# Tuning a minibinder against an ArdA-like antirestriction protein

The starting design is a 78-residue minibinder that lays two strands and a helix against the helices and loops of its target, an ArdA-like antirestriction protein.

Target sequence: MTHIENDRDVLDVRDLIERYEALRSELDDLTDLLGELRGSGGDHQWEGDWFPVTLIRDSYFQDYAQEMAEDIGAISGDASWPKNHIDWESAAQELQIDYSSVEFDGTTYWYR

Starting design: GSYILKKYKTKDGDYFLLVRDKKDENGKITATLYIKLKVDDRYVFFVFKFYNLSEEELEKLFEWLKERGATDIEIEED

Here is the predicted structure of the unmutated complex.
Amino acid sequence: MTHIENDRDVLDVRDLIERYEALRSELDDLTDLLGELRGSGGDHQWEGDWFPVTLIRDSYFQDYAQEMAEDIGAISGDASWPKNHIDWESAAQELQIDYSSVEFDGTTYWYR
Amino acid sequence: GSYILKKYKTKDGDYFLLVRDKKDENGKITATLYIKLKVDDRYVFFVFKFYNLSEEELEKLFEWLKERGATDIEIEED
């Protein structure tokens, strides 16, 4: 992340231009992402629209499914049985049906 | 083939539906547990599949569901 610092007596305009272009690129990427999320539902309101709060990376979704199942009490987190007999790939795929996807910086994320 | 359908409901309104397939050629059972949990104002649904269960393992799963406080248990058979 580029910082703008006002503590130098002499500034190099080429450094300022580089910082500007980096910030503009980040803003463009976020604008695209937020535009796709805007109005999709969820628990956070911004600029009059509803947004999801959490995006889950596709490669993590299976772990997320197990963590959420344990956190909300669908399965005990302390006992190995029946947890270690569950087909978690299948369970994650079933949970994922209720989720939507978005692409950000070359990565698929899931939200609801 | 017939499916035996078992249904469990807790006092808090959570819902568990256990469905089993007929035994395979090796006497093993596939079971599917459908779970509906109310978290705040929303529902979360899980579907857990259990492969290659013995009758004893299926009974352990029934006992596990009872330990979770399934007090309004309905057993439906077709």

On the binder's fourth strand, Phe46 and Phe48 rest on a hydrophobic patch, while Lys49 pairs its backbone with the target's Asp87. The third strand covers the target's Ile72 and Ala74, and the helix meets its Ile75 and Trp81. All structures and changes in binding described here are computed, not measured.

Each design mutates the parent sequence, meaning the best so far. Mutated residues always belong to the binder, and their contact partners to the target.

## Design 1

The mutations are valine 47 to arginine, glutamate 57 to valine and tryptophan 64 to tyrosine. Val47, on the fourth strand, touches Glu94. In the helix, Glu57 grazes Trp81 and His85, and Trp64 leans on the target's Ile75.

Predicted affinity is much lower, and the parent sequence stays. Yet Arg47 forms a salt bridge with Glu94, Val57 meets Trp81, and Tyr64 adds Ser76, Trp81 and Pro82. These added contacts do not explain the loss.

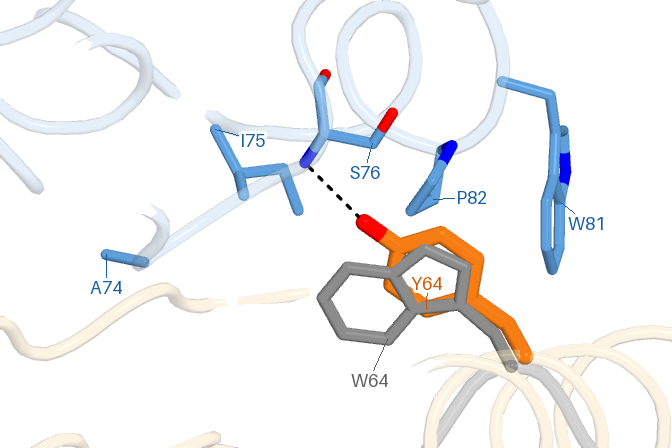
Tryptophan 64 to tyrosine, with the old side chain gray, the new one orange, and target residues including Ile75, Ser76 and Trp81 blue. These views use one predicted model apiece and draw its polar contacts as dashes; the text goes by what most predictions agree on, which may be fewer bonds.

## Design 2

This design changes phenylalanine 50 to isoleucine, tyrosine 51 to lysine and glutamate 57 to aspartate. Phe50 ends the fourth strand against Pro82, His85 and Ile86, Tyr51 touches Asp87 from the following loop, and Glu57 skims Trp81 and His85.

Predicted affinity is higher, and all three mutations carry forward. Lys51 forms a salt bridge with Asp87 and backbone hydrogen bonds with His85, Ile50 keeps only His85, and Asp57 grazes Trp81. Charge matching and longer backbone pairing may be responsible, though no mutation is tested alone.

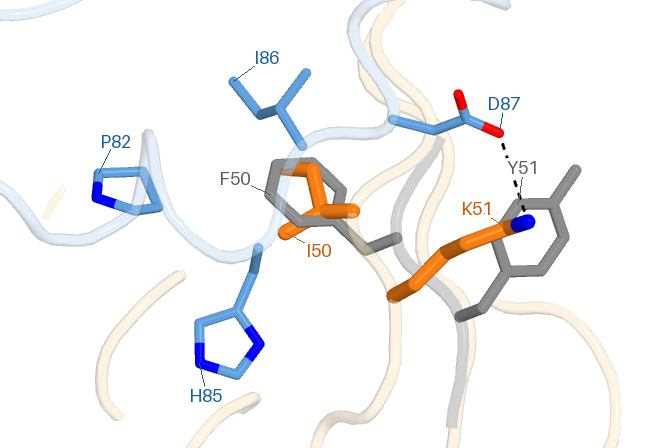
Tyrosine 51 to lysine and phenylalanine 50 to isoleucine, beside the target's His85 and Asp87.

## Design 3

Isoleucine 35 to methionine is paired with arginine 68 to lysine. Ile35, on the third strand, touches Ala74, while Arg68 in the helix now only brushes the target's Ile75 and Ser76.

With higher predicted affinity, this becomes the parent sequence. Met35 keeps Ala74, Lys68 hydrogen bonds to the backbone of Gly73 and Ala74, and the binder's Phe48 gains the target's Ala69 and Ile75. Lysine's amino group suits exposed loop carbonyls, and the pair may seat the binder more snugly.

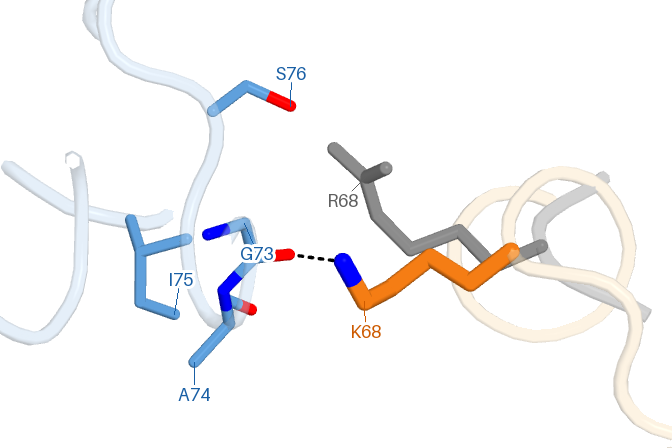
Arginine 68 to lysine, beside the target's Gly73 through Ser76.

## Design 4

Here the mutations are phenylalanine 48 to methionine and lysine 68 to glutamine. Phe48 nestles among the target's Ala69, Ala74, Ile75, Ile86, Trp88 and Ala91, and Lys68 bonds to Gly73 and Ala74.

Predicted affinity is far lower, so neither is kept. Met48 retains only Ile75 and Ile86, and Gln68 has no lasting partner. A flexible chain probably fills the hollow less well than a ring, and the lost hydrogen bonds may add to the cost.

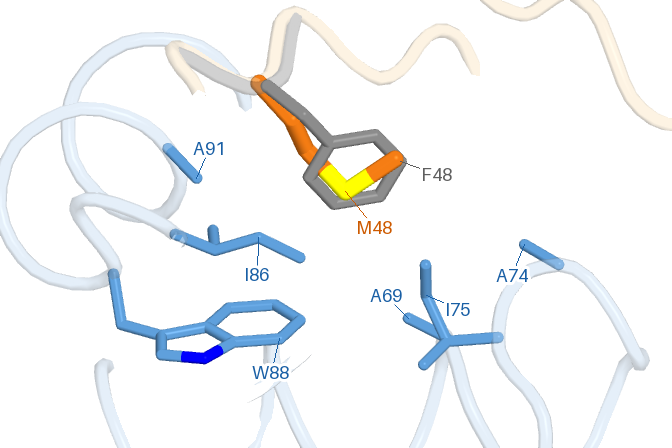
Phenylalanine 48 to methionine, among target residues including Ile75, Ile86 and Trp88.

## Design 5

This design takes valine 39 to methionine, aspartate 57 to tyrosine and lysine 68 to tyrosine. Val39, on the third strand, grazes Ile72, Asp57 grazes Trp81, and Lys68 holds the backbone of Gly73 and Ala74.

The result is much lower predicted affinity, and the parent sequence stands. Met39 meets Ile72, Tyr57 lies against Trp81 and His85, and Tyr68 preserves the hydrogen bonds. The contacts offer no clear cause.

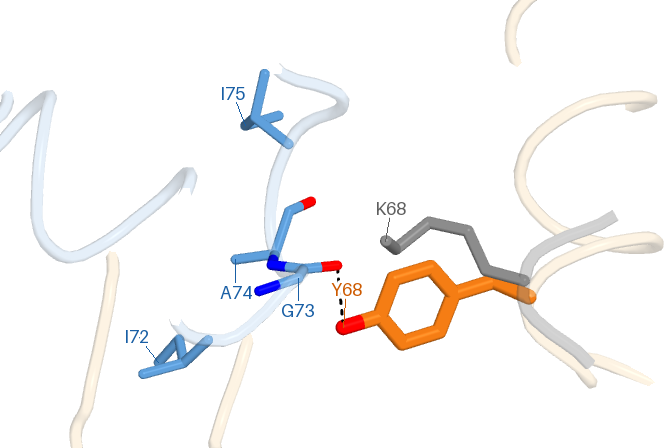
Lysine 68 to tyrosine, beside the target's Ile72 through Ile75.

## Design 6

The mutations are methionine 35 to leucine, phenylalanine 46 to leucine and lysine 60 to glutamate. Met35 touches Ala74, Phe46 spans Met68, Ala69, Ile72, Ala74 and Leu95, and Lys60 in the helix lies along Trp81.

Predicted affinity is far lower, and the design is dropped. Leu46 reaches only Ala69, Leu35 scarcely meets Ala74, and Glu60 stays on Trp81. Thinner hydrophobic packing is a likely cause, and added negative charge may also suit this acidic target poorly.

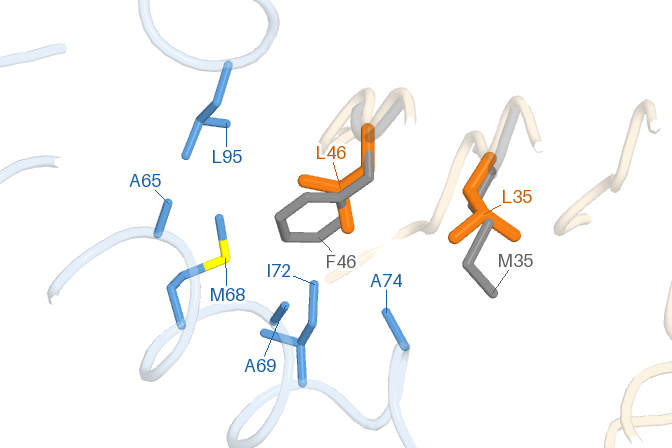
Phenylalanine 46 to leucine and methionine 35 to leucine, with the target's Met68, Ala69, Ile72 and Ala74.

## Design 7

Lysine 22 to proline comes with lysine 60 to arginine and phenylalanine 62 to proline. Lys60 touches Trp81, whereas Lys22 in a loop and Phe62 in the helix have no regular target partner.

Predicted affinity is higher, and all three enter the parent sequence. Arg60 stays on Trp81, and neither proline engages the target. New hydrogen bonds link the binder's Asn52 to His85 and its Asp57 to Trp81. Arginine's flat, charged end may suit the tryptophan ring, but the prolines could contribute indirectly, even though proline usually strains a helix.

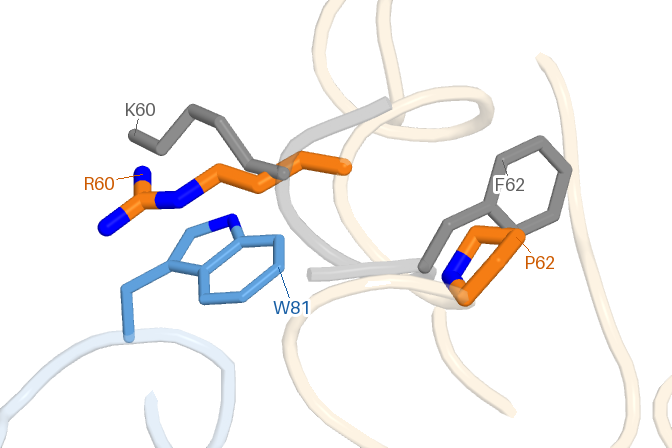
Lysine 60 to arginine and phenylalanine 62 to proline, with the target's Trp81.

## Design 8

Two aromatic residues change, phenylalanine 46 to isoleucine and tryptophan 64 to isoleucine. Phe46 fills the patch around Met68, Ile72 and Leu95, and Trp64 now covers the target's Ile75, Trp81 and Pro82.

This pair gives much lower predicted affinity and is discarded. Ile46 only skims its patch, and Ile64 keeps just Trp81. The shorter, branched side chains probably cannot cover the same surface as the rings.

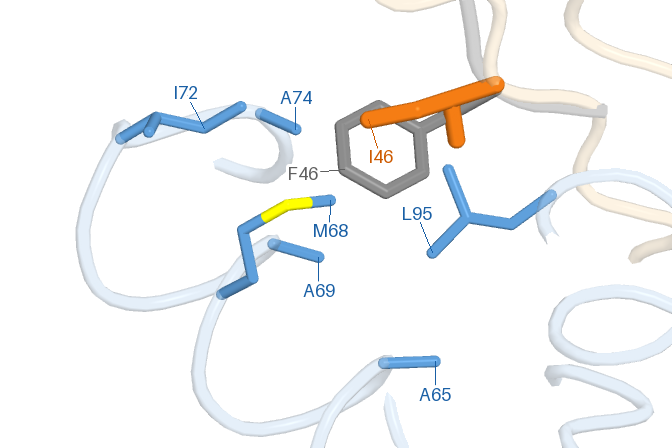
Phenylalanine 46 to isoleucine, facing the target's Met68, Ile72 and Leu95.

## Design 9

The mutations are isoleucine 50 to glutamine, arginine 60 to glutamine and leucine 61 to tyrosine. Ile50 touches His85, while Arg60 and Leu61 meet Trp81 from the helix, with Leu61 also reaching Pro82.

Predicted affinity is far lower, and none is retained. The binder shifts on the target, and all three positions lose their hold. This suggests that packing around the target's Trp81 and His85 helps set the binder's position.

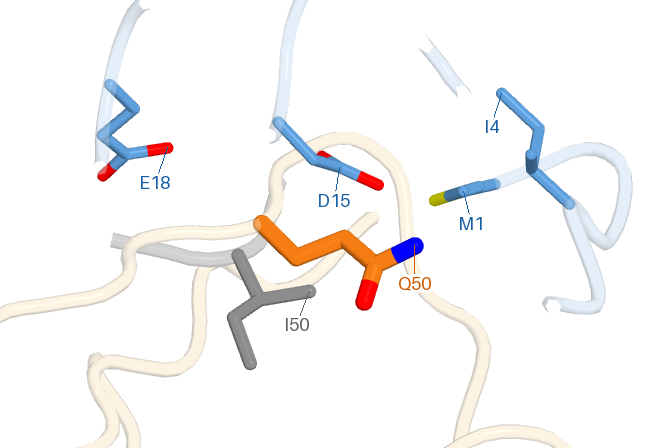
Isoleucine 50 to glutamine, with the old binder overlaid on the new placement and the target's Met1, Ile4, Asp15 and Glu18 drawn.

## Design 10

This design changes lysine 28 to leucine, serine 54 to threonine and isoleucine 75 to valine. All sit in binder loops without persistent target contact.

Predicted affinity is about the same, so the parent sequence remains. The new residues also stay off the target. The binder's Arg42 loses a salt bridge to Asp43 and its Asn52 a bond to His85, suggesting that neither link is essential.

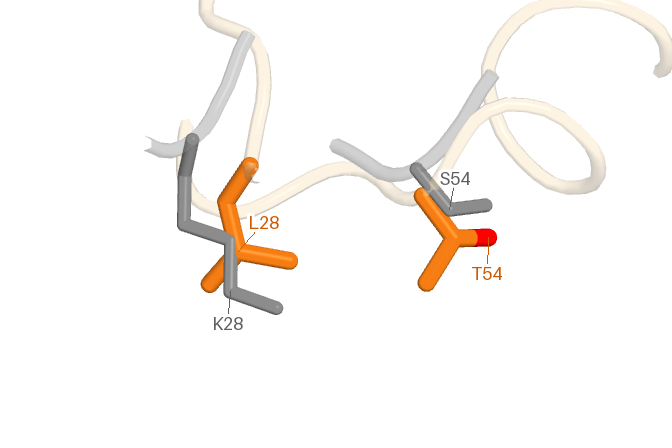
Lysine 28 to leucine and serine 54 to threonine, with no target residue near enough to draw.

## Design 11

Lysine 49 to histidine is combined with lysine 51 to glutamine. Their backbones pair with Asp87 and His85 respectively, and Lys51 also rests against Asp87, though without a salt bridge in this parent sequence.

Predicted affinity hardly changes, and both lysines stay. His49 and Gln51 preserve the backbone bonds, while Gln51 lets go of Asp87. The backbone probably matters more here than the positive charges do.

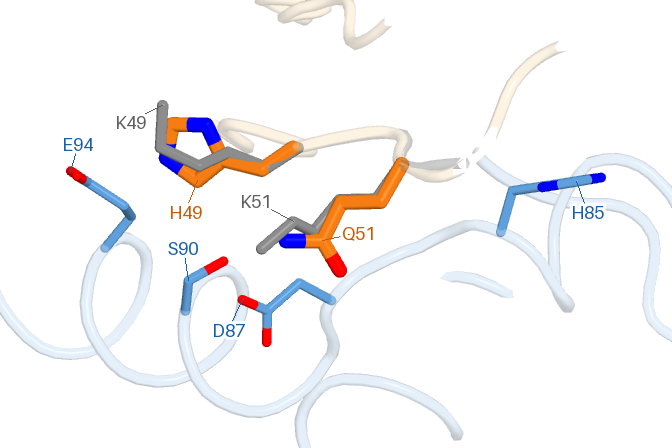
Lysine 49 to histidine and lysine 51 to glutamine, near the target's His85 and Asp87.

## Design 12

The mutations are aspartate 14 to serine and phenylalanine 16 to tyrosine on the second strand, plus isoleucine 75 to valine in a loop. None of these residues regularly touches the target.

Predicted affinity is essentially unchanged, and the parent sequence is kept. The replacements also lie outside the interface, which likely explains why.

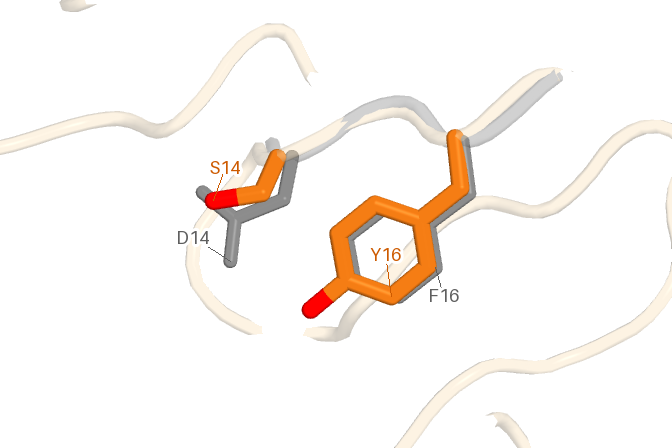
Aspartate 14 to serine and phenylalanine 16 to tyrosine, with no target residue in range.

## Design 13

Serine 54 to threonine and isoleucine 75 to valine return, alongside threonine 71 to valine. All are binder loop positions with no settled target partner.

The design has similar predicted affinity and is not adopted. No new contact forms, so these modest changes probably leave the binding surface intact.

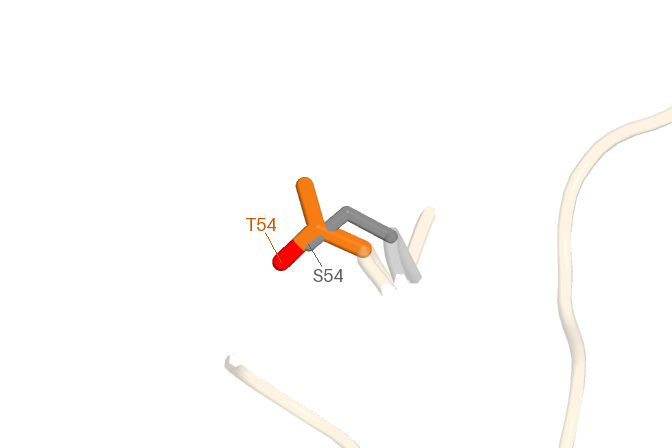
Serine 54 to threonine, with no target residue close enough to show.

## Design 14

The fourth strand takes phenylalanine 46 to leucine, phenylalanine 48 to alanine and lysine 49 to glutamine. The rings cover the hydrophobic surface that includes Met68, Ile72, Ile86 and Trp88, and Lys49 pairs with Asp87.

Predicted affinity is much lower, leaving the parent sequence in place. Leu46 touches Ala69, Ala91 and Leu95, Ala48 hardly reaches the target, and Gln49 keeps the backbone bond. Backbone pairing apparently cannot make up for the missing hydrophobic bulk.

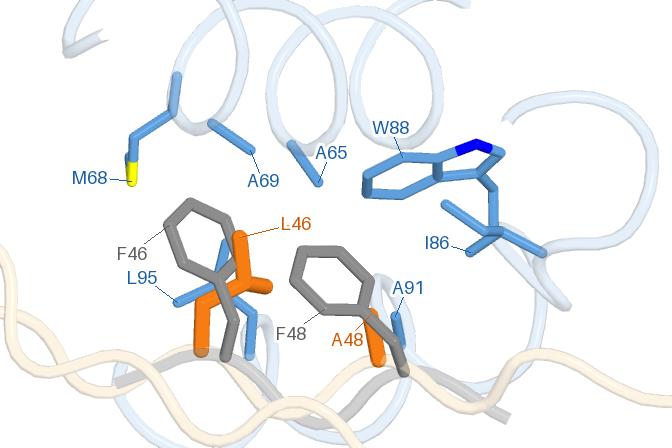
Phenylalanine 46 to leucine and phenylalanine 48 to alanine, with the target's Ala69, Ile86, Trp88 and Leu95.

## Design 15

Phenylalanine 16 to tyrosine and isoleucine 75 to valine now appear as a pair. Neither binder residue has a stable target contact.

Predicted affinity stays about level, and neither is carried forward. The new side chains remain uninvolved, and the binder's Arg42 again loses its salt bridge to Asp43 at no evident cost.

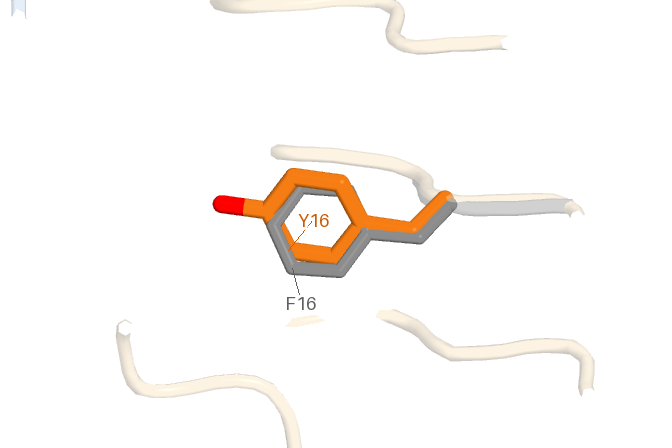
Phenylalanine 16 to tyrosine, with no target residue nearby.

## Design 16

The mutations are arginine 42 to alanine, phenylalanine 46 to alanine and leucine 53 to valine. Arg42 bridges from the fourth strand to Asp43, Phe46 fills its patch around Met68 and Ile72, and Leu53 touches His85 from a loop.

Predicted affinity is far lower, and the parent sequence stays. Both alanines lose contact, while Val53 keeps His85. Since the salt bridge seems dispensable in other designs, the missing ring is the likeliest cause.

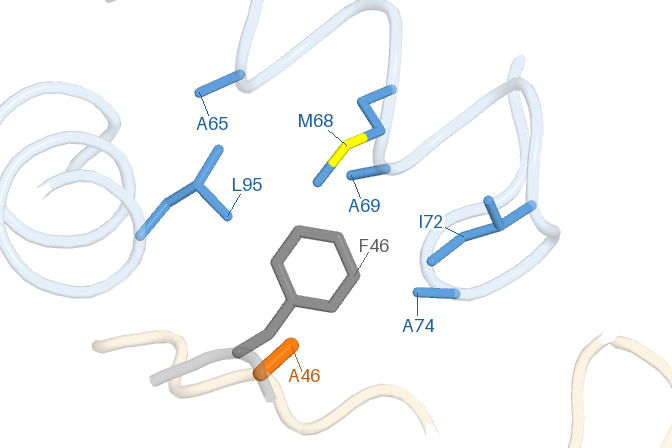
Phenylalanine 46 to alanine, opposite the target's Met68, Ile72 and Leu95.

## Design 17

This design changes arginine 42 to leucine, phenylalanine 48 to valine and arginine 60 to glycine. Arg42 pairs with Asp43, Phe48 contacts the target's Ile75, Ile86, Trp88 and Ala91, and Arg60 lies on Trp81.

Much lower predicted affinity rules it out. Val48 keeps only Ile86, Leu42 grazes Arg112, and Gly60 scarcely meets Trp81. Reduced packing at both 48 and 60 probably contributes, and glycine may also loosen the helix.

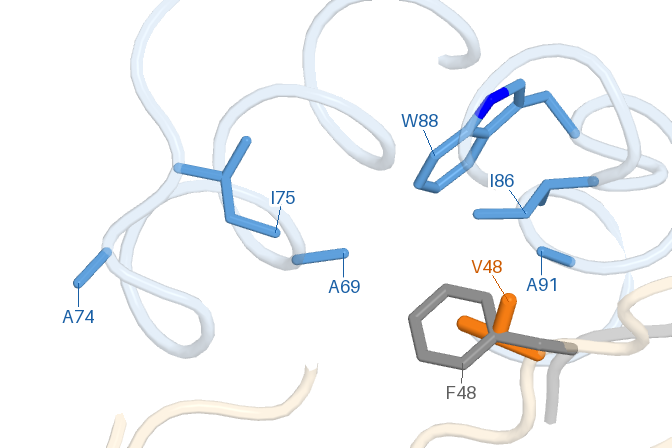
Phenylalanine 48 to valine, among the target's Ile75, Ile86, Trp88 and Ala91.

## What this target wants from a binder

Design 7 is the best overall, with much higher predicted affinity than the start. It carries Pro22, Met35, Ile50, Lys51, Asp57, Arg60, Pro62 and Lys68.

Final sequence: GSYILKKYKTKDGDYFLLVRDPKDENGKITATLYMKLKVDDRYVFFVFKIKNLSEEDLERLPEWLKEKGATDIEIEED

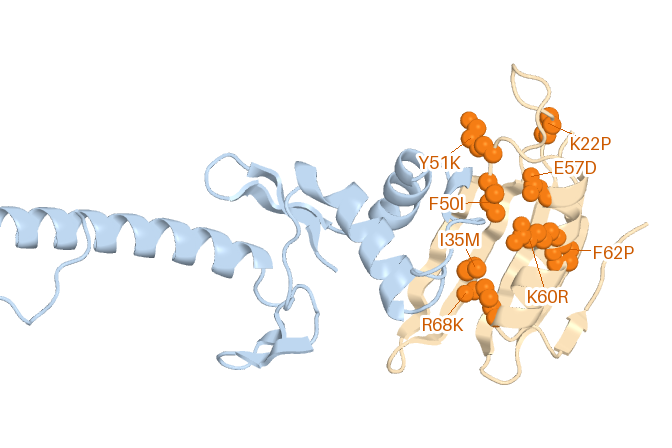
The final complex, with the target pale blue, the binder pale orange and side chains that differ from the start as orange spheres.

The predictions favor phenylalanines at binder positions 46 and 48, covering the target's hydrophobic surface around Met68, Ile72, Ile86, Trp88 and Leu95. Every design that replaces either has much lower predicted affinity, although each includes other mutations. Beside them, the binder's nonpolar Met35, Leu37, Val39 and Val44 cover Ile72 and Ala74. Positions 49 and 51 pair through their backbones with Asp87 and His85, and tolerate the other polar side chains tried in design 11.

Around the target's Trp81 and His85, the favored binder offers hydrophobic Ile50 and Leu61, a broad ring at Trp64, a positive Arg60 and a small, acidic Asp57. Its Lys68 donates hydrogen bonds to the target's loop at Gly73 and Ala74.

The predictions argue against shrinking the aromatic residues, removing the positive charge at 60 or 68, or placing valine or tyrosine at 57, though all of this evidence comes from combined mutations. Conservative changes away from the interface make little difference, and extra contacts alone do not ensure higher predicted affinity.